Side-chain substitutions in an antibody Fv directed at NifW

The surface that this antibody Fv covered on NifW, the nitrogenase-stabilizing/protective protein of Gloeothece citriformis, was mostly helical, with a short stretch of loop. It presented a mixture of hydrophobic, polar and charged side chains. All structures here were modeled, and all binding outcomes were predicted from those models rather than measured.

Target sequence: MMTTAKTFAEFKTLTDTEDYLQFFGIAYDQGFVNVNRLHILKQFSKLIEEVDAAFPTLSETEKLEKYGQAFEEAYELFKTSSPLETKLFKVFQEKPKDVVFLKDLTK

Starting Fv: VH: QVQLQESGAGLVKPSETLSLTCGVAGGSISSAYLSWIRQPPGKGLEWIGEILYTGSTLYNPSLKSRVTISVDTSKSQFSLKLSSVTAADTAVYYCARLVVNFGENETEEYWGQGTLVTVSS VL: DIQMTQSPSILSASVGDRVTITCRASQSDNYILAWYQQKPGKAPTLVIYDILSSVSGVPSRFSGTESGTEFTLTISSLQPDDFATYYCQQFYGNLRTFGQGTKLEIK

Here is the predicted structure of the unmutated complex.
């Protein structure tokens, strides 16, 4: 039986990389996490600051969806051995459901 | 309120094992980074090592061959053993507990008062 | 080995001054940096933890920045309670290293 209930209150109790991976349902390699845990957390911290700035009106549920995407992208960033010059994070390329941008109204 | 207290012998003979215990009150030790740090009198801080809630340990490479850190969750304690001590190991020894909570955008860290351990020939 | 040098060793300043304390690593791939304050006869207290923008109970006049191998603690308007010794700590991989300390003294 899969539990799908995820709350912002529960999110606020998480402290380490494994907690977030398990909370967001992200499969992970324990050996990789043991070496990279703080790097992943630092990158996640940067991404959620940017999410909050880019999407200031999200509900808590919508915010958790963005945070989960951000965590997965932070985790995946450190699996590559070849850094890219430009990183385009998917979490910023998807428009929130309840937001209409002015550019979308020009037609 | 989280409180930490170091305990153990304050005087250790050269070549013996330094042994300290840190009691943690007012918070869980299973969701925290648990560390040992030392400071020789009049000098700076030196990280000894830590134990993560997953059971993993990390040690300062310069001390790794002599250090063991362990946790006893049933007693809410964690401990330090440092073998084969010399006068260079004389220091104030601190234990510390760190919790990082991204949901609250806060970091909490508490240190014990510190305990002086003298290694005397 | 990654070495961290902290400067200045002693800094004299007056209440109300803006002060900066610098840590420099020997390589640019340092990750996660913390700053600690220590008063005589007391345990250190955490001031900045790089993963988050705030530490519980720390005044907003304390801030940290990083640029390449240089990490800076800034106190924007020095208060009497701020005179202490400050240590930086870096995390590289899973290795933690403290700087040698900066004593901030009343002028």
């Amino acid at each position: 039986m899969m539990t799908t209930a995820k709350t912002f209150a529960e999110f606020k109790t998480l402290t380490d990389t494994e907690d977030y991976l398990q909370f967001f349902g992200i499969a992970y390699d324990q050996g990789f996490v043991n070496v990279n845990r703080l790097h992943i957390l630092k990158q996640f911290s940067k991404l959620i600051e940017e999410v909050d700035a880019a999407f200031p009106t999200l509900s808590e549920t919508e915010k958790l969806e963005k945070y989960g995407q951000a965590f997965e992208e932070a985790y995946e960033l450190f699996k590559t051995s070849s850094p890219l010059e430009t990183k385009l994070f998917k979490v910023f390329q998807e428009k929130p459901k309840d937001v209409v941008f002015l550019k979308d109204l020009t037609k | 309120q989280v409180q930490l207290q170091e305990s153990g012998a304050g005087l250790v003979k050269p070549s013996e094992t330094l042994s300290l215990t840190c009691g943690v009150a007012g918070g869980s030790i299973s969701s925290a980074y648990l560390s040992w740090i030392r400071q020789p009198p009049g000098k700076g801080l030196e990280w000894i090592g830590e134990i993560l809630y997953t059971g993993s340990t990390l040690y300062n490479p310069s001390l790794k061959s002599r250090v063991t850190i362990s946790v006893d969750t049933s007693k809410s304690q964690f401990s330090l053993k440092l073998s084969s001590v010399t006068a260079a190991d004389t220091a104030v020894y601190y234990c510390a507990r760190l919790v990082v909570n991204f949901g609250e955008n806060e970091t909490e860290e508490y240190w014990g008062q510190g305990t002086l351990v003298t290694v005397s020939s | 080995d990654i070495q961290m040098t902290q400067s200045p060793s002693i800094l004299s300043a007056s209440v109300g001054d803006r002060v900066t304390i610098t840590c420099r690593a020997s390589q640019s791939d340092n990750y996660i940096l913390a700053w600690y304050q220590q008063k005589p006869g007391k345990a250190p207290t955490l001031v900045i933890y790089d993963i988050l923008s705030s530490v519980s109970g720390v005044p907003s006049r304390f801030s940290g920045t990083e640029s390449g191998t240089e990490f800076t603690l800034t106190i924007s308007s020095l208060q009497p309670d701020d005179f202490a010794t400050y240590y930086c700590q870096q995390f590289y991989g899973n290795l933690r290293t403290f700087g040698q300390g900066t004593k901030l003294e009343i002028k």

Binder residues are marked HC (heavy chain) or LC (light chain) and numbered sequentially along each chain, not by an antibody scheme. Each variant was made from, and compared with, the best design so far, called the baseline.

Variant 1. HC Ser31Tyr/Glu104Asp was combined with LC Leu52Asn. The starting Fv could not be placed reliably on NifW, so the contacts of its residues were unknown. Predicted affinity was about the same, and the variant's position was equally uncertain.

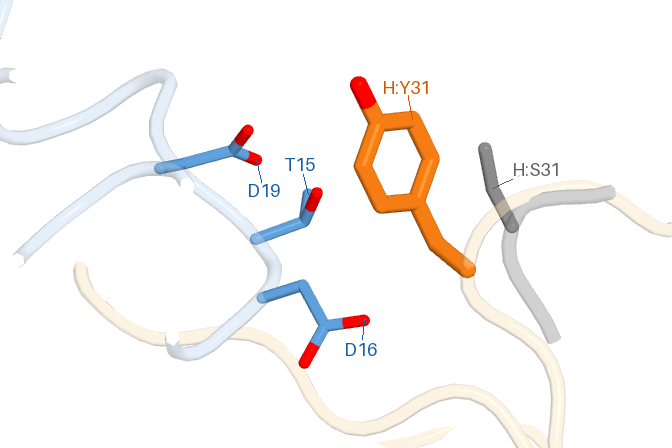
HC Ser31Tyr near target Thr15, Asp16 and Asp19, with the old binder overlaid on the new pose, the old side chain gray, the new one orange and target residues blue. Only one of the repeated predictions is pictured each time, with dashes for its possible hydrogen bonds; the discussion ignores those that don't recur across predictions.

Variant 2. HC Ile29Leu/Asn101Gly/Phe102Leu altered CDR-H1 and CDR-H3, again at residues with no known partners. Predicted binding hardly moved, and no dependable binding mode emerged.

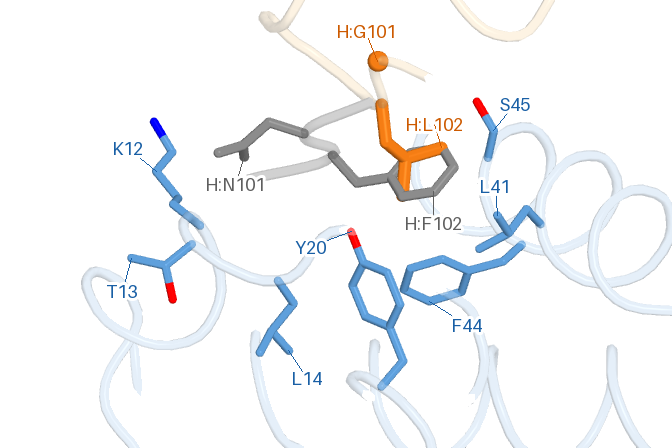
HC Asn101Gly/Phe102Leu with target residues including Lys12, Tyr20, Leu41 and Phe44.

Variant 3. LC Ile32Tyr put an aromatic ring in place of a branched aliphatic side chain in CDR-L1. It was predicted to make little difference, and the complex remained too uncertain for contacts to be assigned.

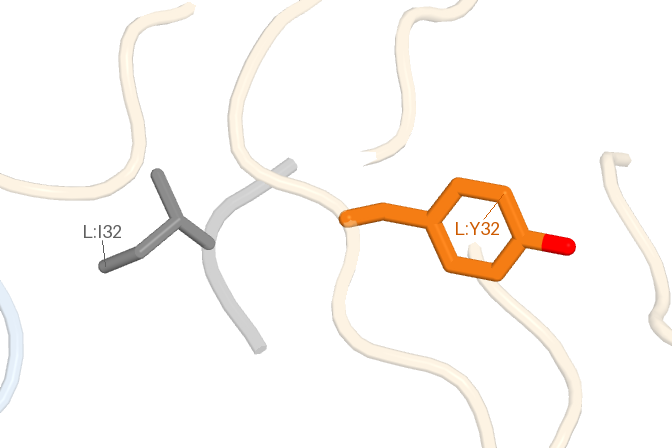
LC Ile32Tyr, with the old binder overlaid on the new pose and no target residue near enough to draw.

Variant 4. LC Asp50Tyr/Ile51Leu/Arg96Phe exchanged two charged residues for aromatics and an isoleucine for its isomer. Predicted affinity stayed level with the baseline. The Fv still had no well-defined placement.

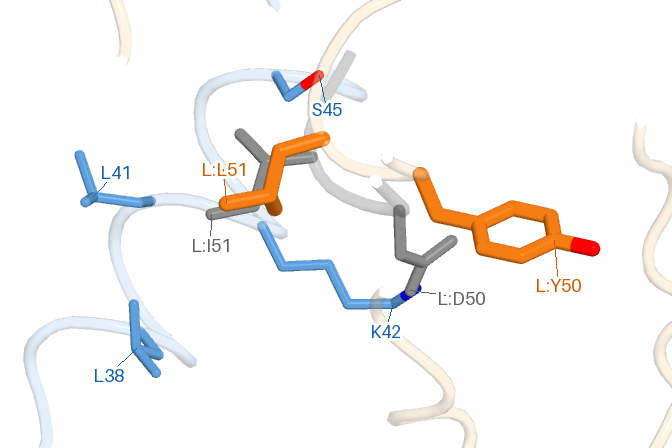
LC Asp50Tyr/Ile51Leu with target Leu38, Leu41, Lys42 and Ser45.

Variant 5. HC Leu52Tyr/Phe102Ile and LC Phe91His replaced three hydrophobic residues whose contacts were unknown. Together they were predicted to improve binding greatly, and the variant became the baseline. In the now well-defined complex, HC Tyr52 hydrogen-bonded to target Asp16 and lay against Arg37. HC Ile102 nestled among target Tyr20, Leu41, Phe44 and Ser45, with a backbone hydrogen bond to Tyr20. LC His91 rested on target Leu38 and His39, with a backbone hydrogen bond to the latter. A hydroxyl suits a carboxylate and an aliphatic group suits a hydrophobic patch, but no single substitution could be credited.

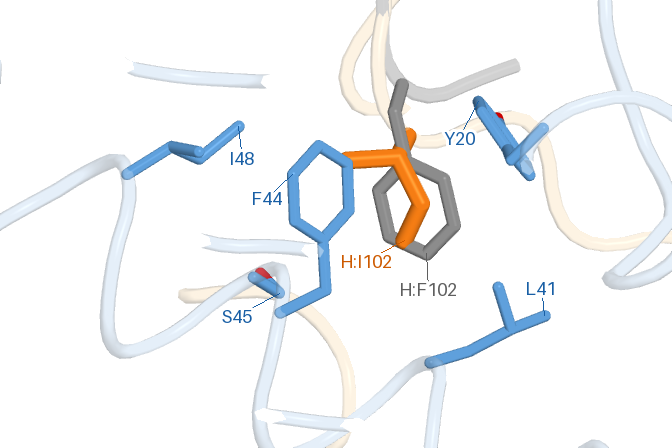
HC Phe102Ile with target Tyr20, Leu41, Phe44, Ser45 and Ile48.

Variant 6. HC Val100Leu lengthened a CDR-H3 residue that grazed target Leu14, Thr15, Leu38 and Leu41. Predicted affinity was lower. Leucine engaged those residues no more closely, while HC Asn101 lost its packing against target Thr15, HC Ile102 its packing against Tyr20, and LC His91 its hydrogen bond to His39. The extra bulk probably displaced its neighbors.

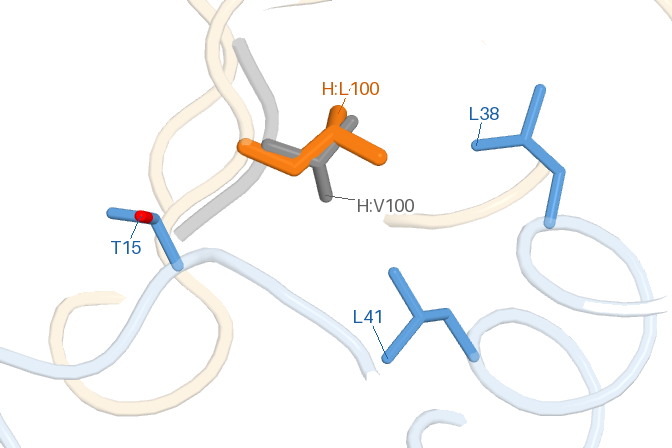
HC Val100Leu with target Thr15, Leu38 and Leu41.

Variant 7. HC Tyr33Trp enlarged a CDR-H1 ring that lay against target Arg37 and Leu38. The substitution was predicted to impair binding. Tryptophan additionally reached target Thr15, Asp16 and Leu41, but HC Tyr52 left target Arg37 and switched its hydrogen bond from Asp16 to Asp19. The indole seemed to gain its contacts at the expense of a well-placed neighbor.

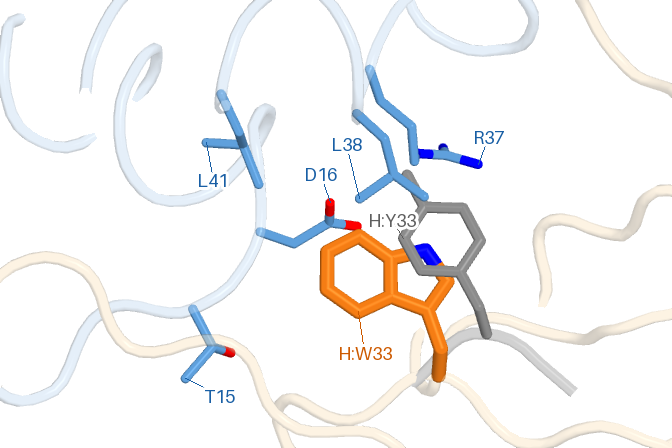
HC Tyr33Trp with target Thr15, Asp16, Arg37, Leu38 and Leu41.

Variant 8. LC Ile51Leu moved the branch point of a CDR-L2 residue that contacted target Leu38, Leu41 and Lys42 and made a backbone hydrogen bond to Ser45. Predicted affinity was far lower. Leucine kept target Leu41 and Lys42 but lost Leu38, and the Ser45 bond passed to LC Leu52. Packing against target Thr15 and Phe78 also suffered elsewhere. Because the two isomers are similarly hydrophobic, shape was the likely cause.

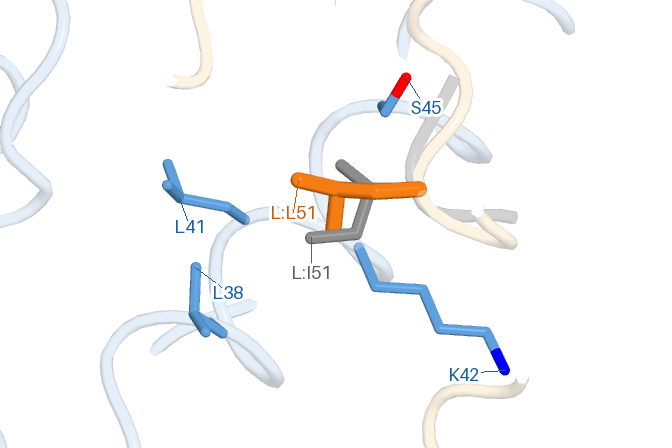
LC Ile51Leu with target Leu38, Leu41, Lys42 and Ser45.

Variant 9. LC Arg96Leu removed a charge from CDR-L3, where arginine only brushed target Leu38. Predicted binding was essentially unchanged, so the baseline stood. Leucine found no lasting partner. LC Gly93 gained a backbone hydrogen bond to target His39 as LC His91 lost contact with target Leu38, changes that may have offset each other.

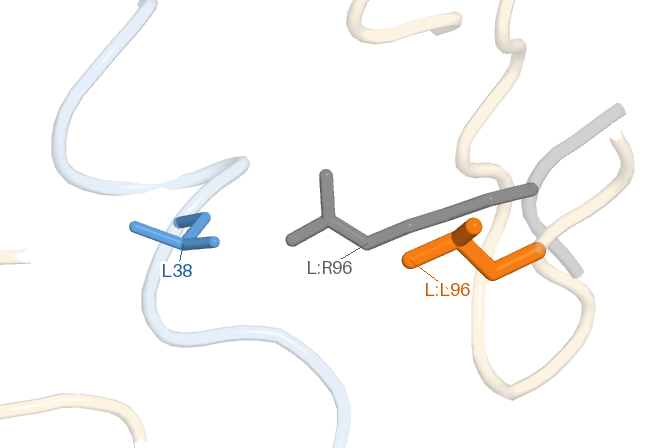
LC Arg96Leu with target Leu38.

Variant 10. HC Tyr53Asn/Ile102Val was combined with LC Leu52Asn. HC Tyr53 had hydrogen-bonded to target Asp16, HC Ile102 had occupied the patch around target Tyr20, and LC Leu52 had skimmed target Ser45. The set was predicted to impair binding. The Fv shifted, HC Asn53 failed to keep the hydrogen bond, and HC Val102 lost target Tyr20, while LC Asn52 only grazed target Glu49. The shorter HC side chains may have lacked the necessary reach, although neither was tested alone.

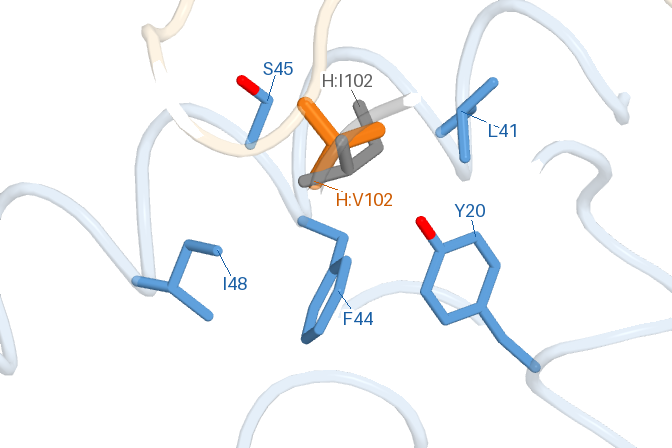
HC Ile102Val with target Tyr20, Leu41, Phe44, Ser45 and Ile48.

Variant 11. HC Gly103Met was combined with LC Leu33Phe/Asn94Asp. The glycine had made glancing contact with target Phe11, Lys12 and Tyr20, and neither LC residue had a consistent partner. Predicted affinity was higher, and all three substitutions entered the baseline. HC Met103 settled against target Phe11 and Lys12, LC Asp94 lightly touched target Val35, and LC Phe33 stayed off the interface. Added hydrophobic burial by methionine plausibly outweighed hydrogen bonds lost from CDR-H3, but its contribution was not isolated.

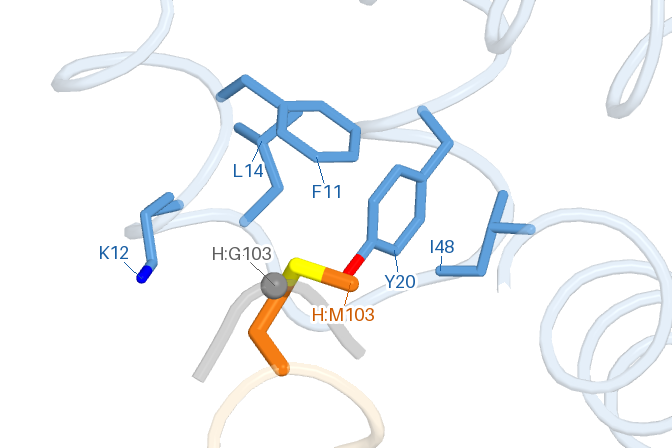
HC Gly103Met with target Phe11, Lys12, Leu14, Tyr20 and Ile48.

Variant 12. HC Tyr33Asp/Tyr52Gln and LC His91Tyr replaced three rings that between them engaged target Asp16, Arg37, Leu38 and His39. Predicted affinity fell steeply, and the Fv could no longer be placed with confidence. Removing two aromatic surfaces, adding a negative charge near target Asp16 and enlarging LC residue 91 could each have contributed.

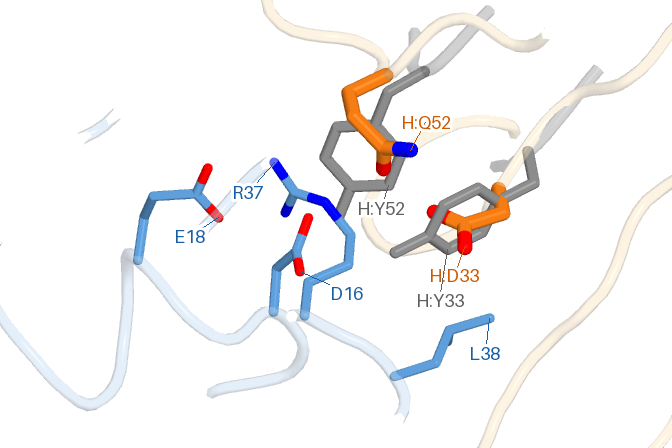
HC Tyr33Asp/Tyr52Gln with target Asp16, Glu18, Arg37 and Leu38.

Variant 13. HC Leu58Asn accompanied LC Asn30Lys/Ile32Tyr. HC Leu58 had touched target Val35, LC Asn30 had contacted target Phe78 and made a backbone hydrogen bond to His39, and LC Ile32 had covered target Leu38 and His39. The variant had lower predicted affinity. In a shifted complex, HC Asn58 had no stable contact, and LC Lys30 came close to target Lys46. LC Tyr32 hydrogen-bonded to the target backbone at His39 and Gln43 but gave up Leu38. Repulsion between the lysines and the bulk of the tyrosine were both plausible causes.

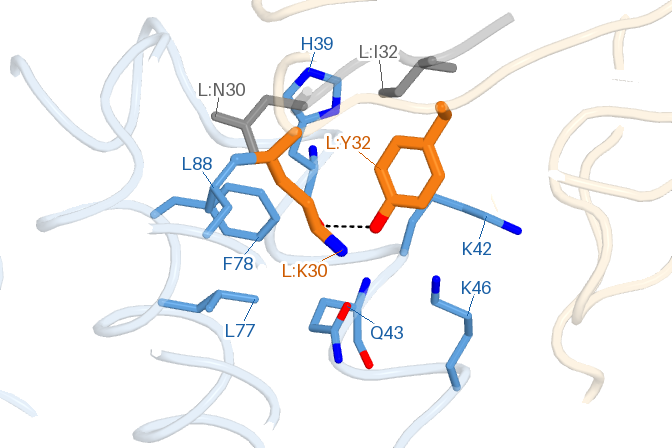
LC Asn30Lys/Ile32Tyr with target residues including His39, Lys42, Gln43, Lys46 and Phe78.

Variant 14. HC Glu106Leu made an acidic CDR-H3 residue hydrophobic at a position with no persistent target contact. It was predicted to improve binding slightly and was carried into the baseline. Leucine did not engage the target either, so the contacts offered no explanation.

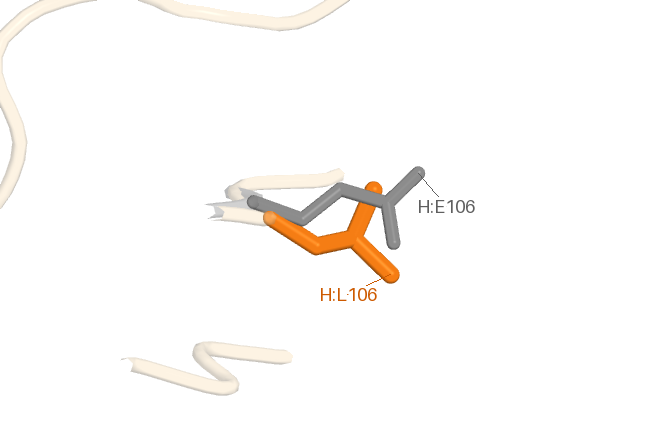
HC Glu106Leu, with no target residue near enough to draw.

Variant 15. HC Ser31Gly/Asn101Ser was paired with the reversion LC Asp94Asn. Both HC residues had rested on target Thr15, HC Ser31 had also hydrogen-bonded to target Asp16, and LC Asp94 now lay against target Val35. These substitutions were predicted to impair binding. All three replacements made only marginal contact. Trimming the HC side chains probably loosened the hold on the target loop, though the reversion may have shared the blame.

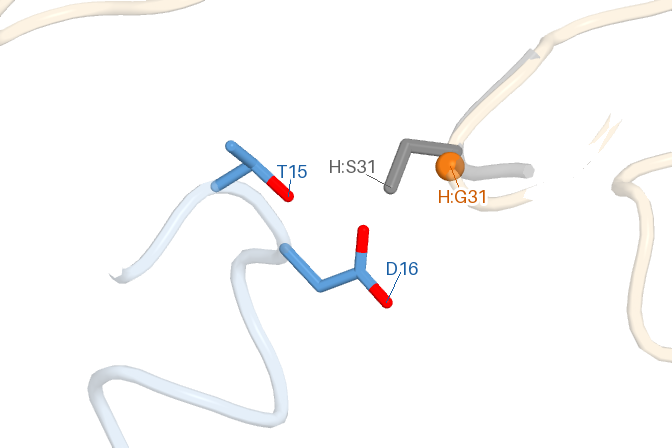
HC Ser31Gly with target Thr15 and Asp16.

Variant 16. HC Leu58Asn, this time alone, replaced the leucine beside target Val35. Predicted affinity was comparable, and the baseline was retained. Asparagine hydrogen-bonded to the backbone of target Asn34, while HC Tyr33 and Ser56 gained hydrogen bonds to target Arg37 and Asn34, respectively. Polar contacts apparently compensated for the lost packing, which suggested that the LC substitutions lay behind the decline in variant 13.

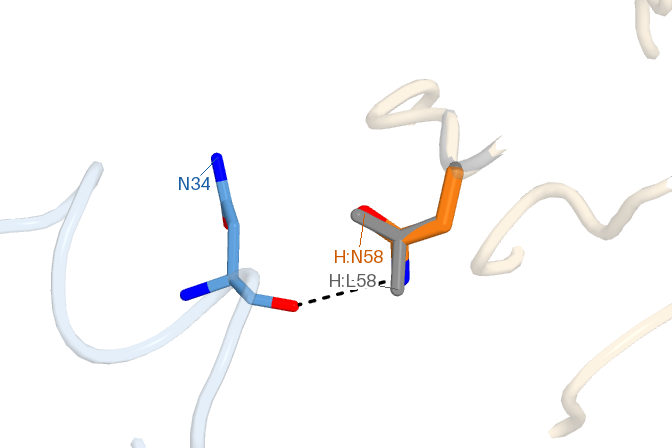
HC Leu58Asn with target Asn34, the old binder overlaid on the new pose.

Variant 17. HC Asn101Tyr introduced a large ring where the asparagine had rested on target Thr15. Predicted affinity was lower. Tyrosine scarcely reached that threonine, HC Val100 lost target Leu38, and HC Ile102 traded target Tyr20 and Phe44 for Leu41. The ring probably disturbed the seating of CDR-H3.

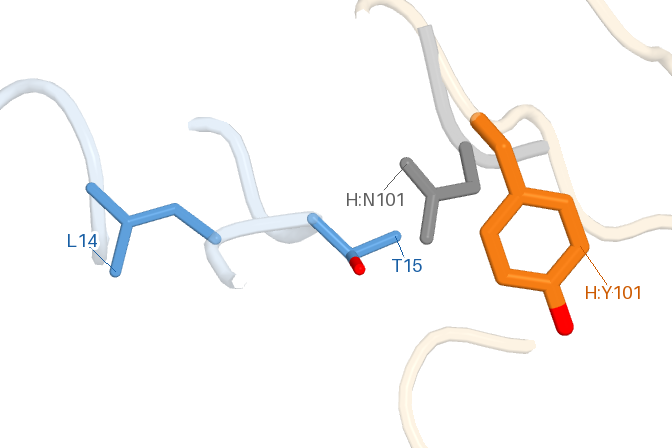
HC Asn101Tyr with target Leu14 and Thr15.

The best design overall was variant 14, which carried HC Leu52Tyr/Phe102Ile/Gly103Met/Glu106Leu and LC Leu33Phe/Phe91His/Asn94Asp. Its predicted affinity was far higher than that of the starting Fv, and its interface was modeled with confidence.

Final Fv: VH: QVQLQESGAGLVKPSETLSLTCGVAGGSISSAYLSWIRQPPGKGLEWIGEIYYTGSTLYNPSLKSRVTISVDTSKSQFSLKLSSVTAADTAVYYCARLVVNIMENLTEEYWGQGTLVTVSS VL: DIQMTQSPSILSASVGDRVTITCRASQSDNYIFAWYQQKPGKAPTLVIYDILSSVSGVPSRFSGTESGTEFTLTISSLQPDDFATYYCQQHYGDLRTFGQGTKLEIK

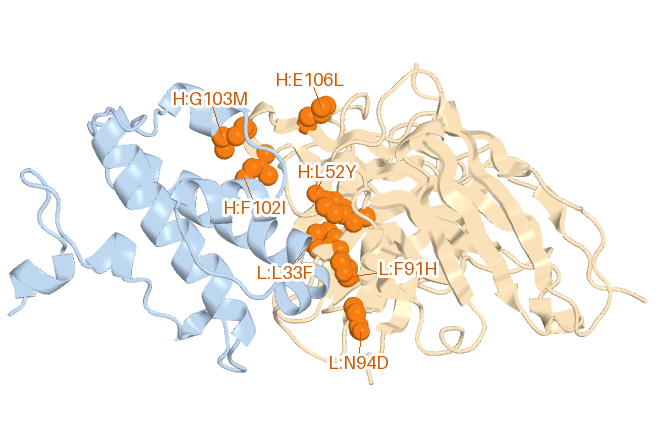
The whole final complex, with NifW pale blue, the Fv pale orange and side chains that differ from the start as orange spheres.

The predictions favored a binder that surrounded target Leu38 and its helical neighbors with closely fitted side chains: tyrosine at HC 33, histidine at LC 91, and β-branched residues at HC 100, LC 32 and LC 51, with LC Asp50 forming a salt bridge to target Lys42. At the target loop bearing Thr15 and Asp16, they favored hydroxyl donors at HC 31, 52 and 53 and asparagine at HC 101. Isoleucine at HC 102 suited target Tyr20 and Phe44, and methionine at HC 103 suited target Phe11 and Lys12. The preferences at HC 33, 100 and 101 and LC 51 rested on single substitutions, whereas the others were inferred from grouped substitutions or modeled contacts.

HC 58 and LC 96 tolerated a change of chemistry, and leucine was slightly preferred to glutamate at HC 106. The predictions argued against extra bulk at HC 33, 100 or 101, and strongly against leucine at LC 51. With less certainty about the individual positions, they also disfavored removing the HC tyrosines that met the target, shortening HC 31, 101 or 102, and placing a positive charge at LC 30 near target Lys46.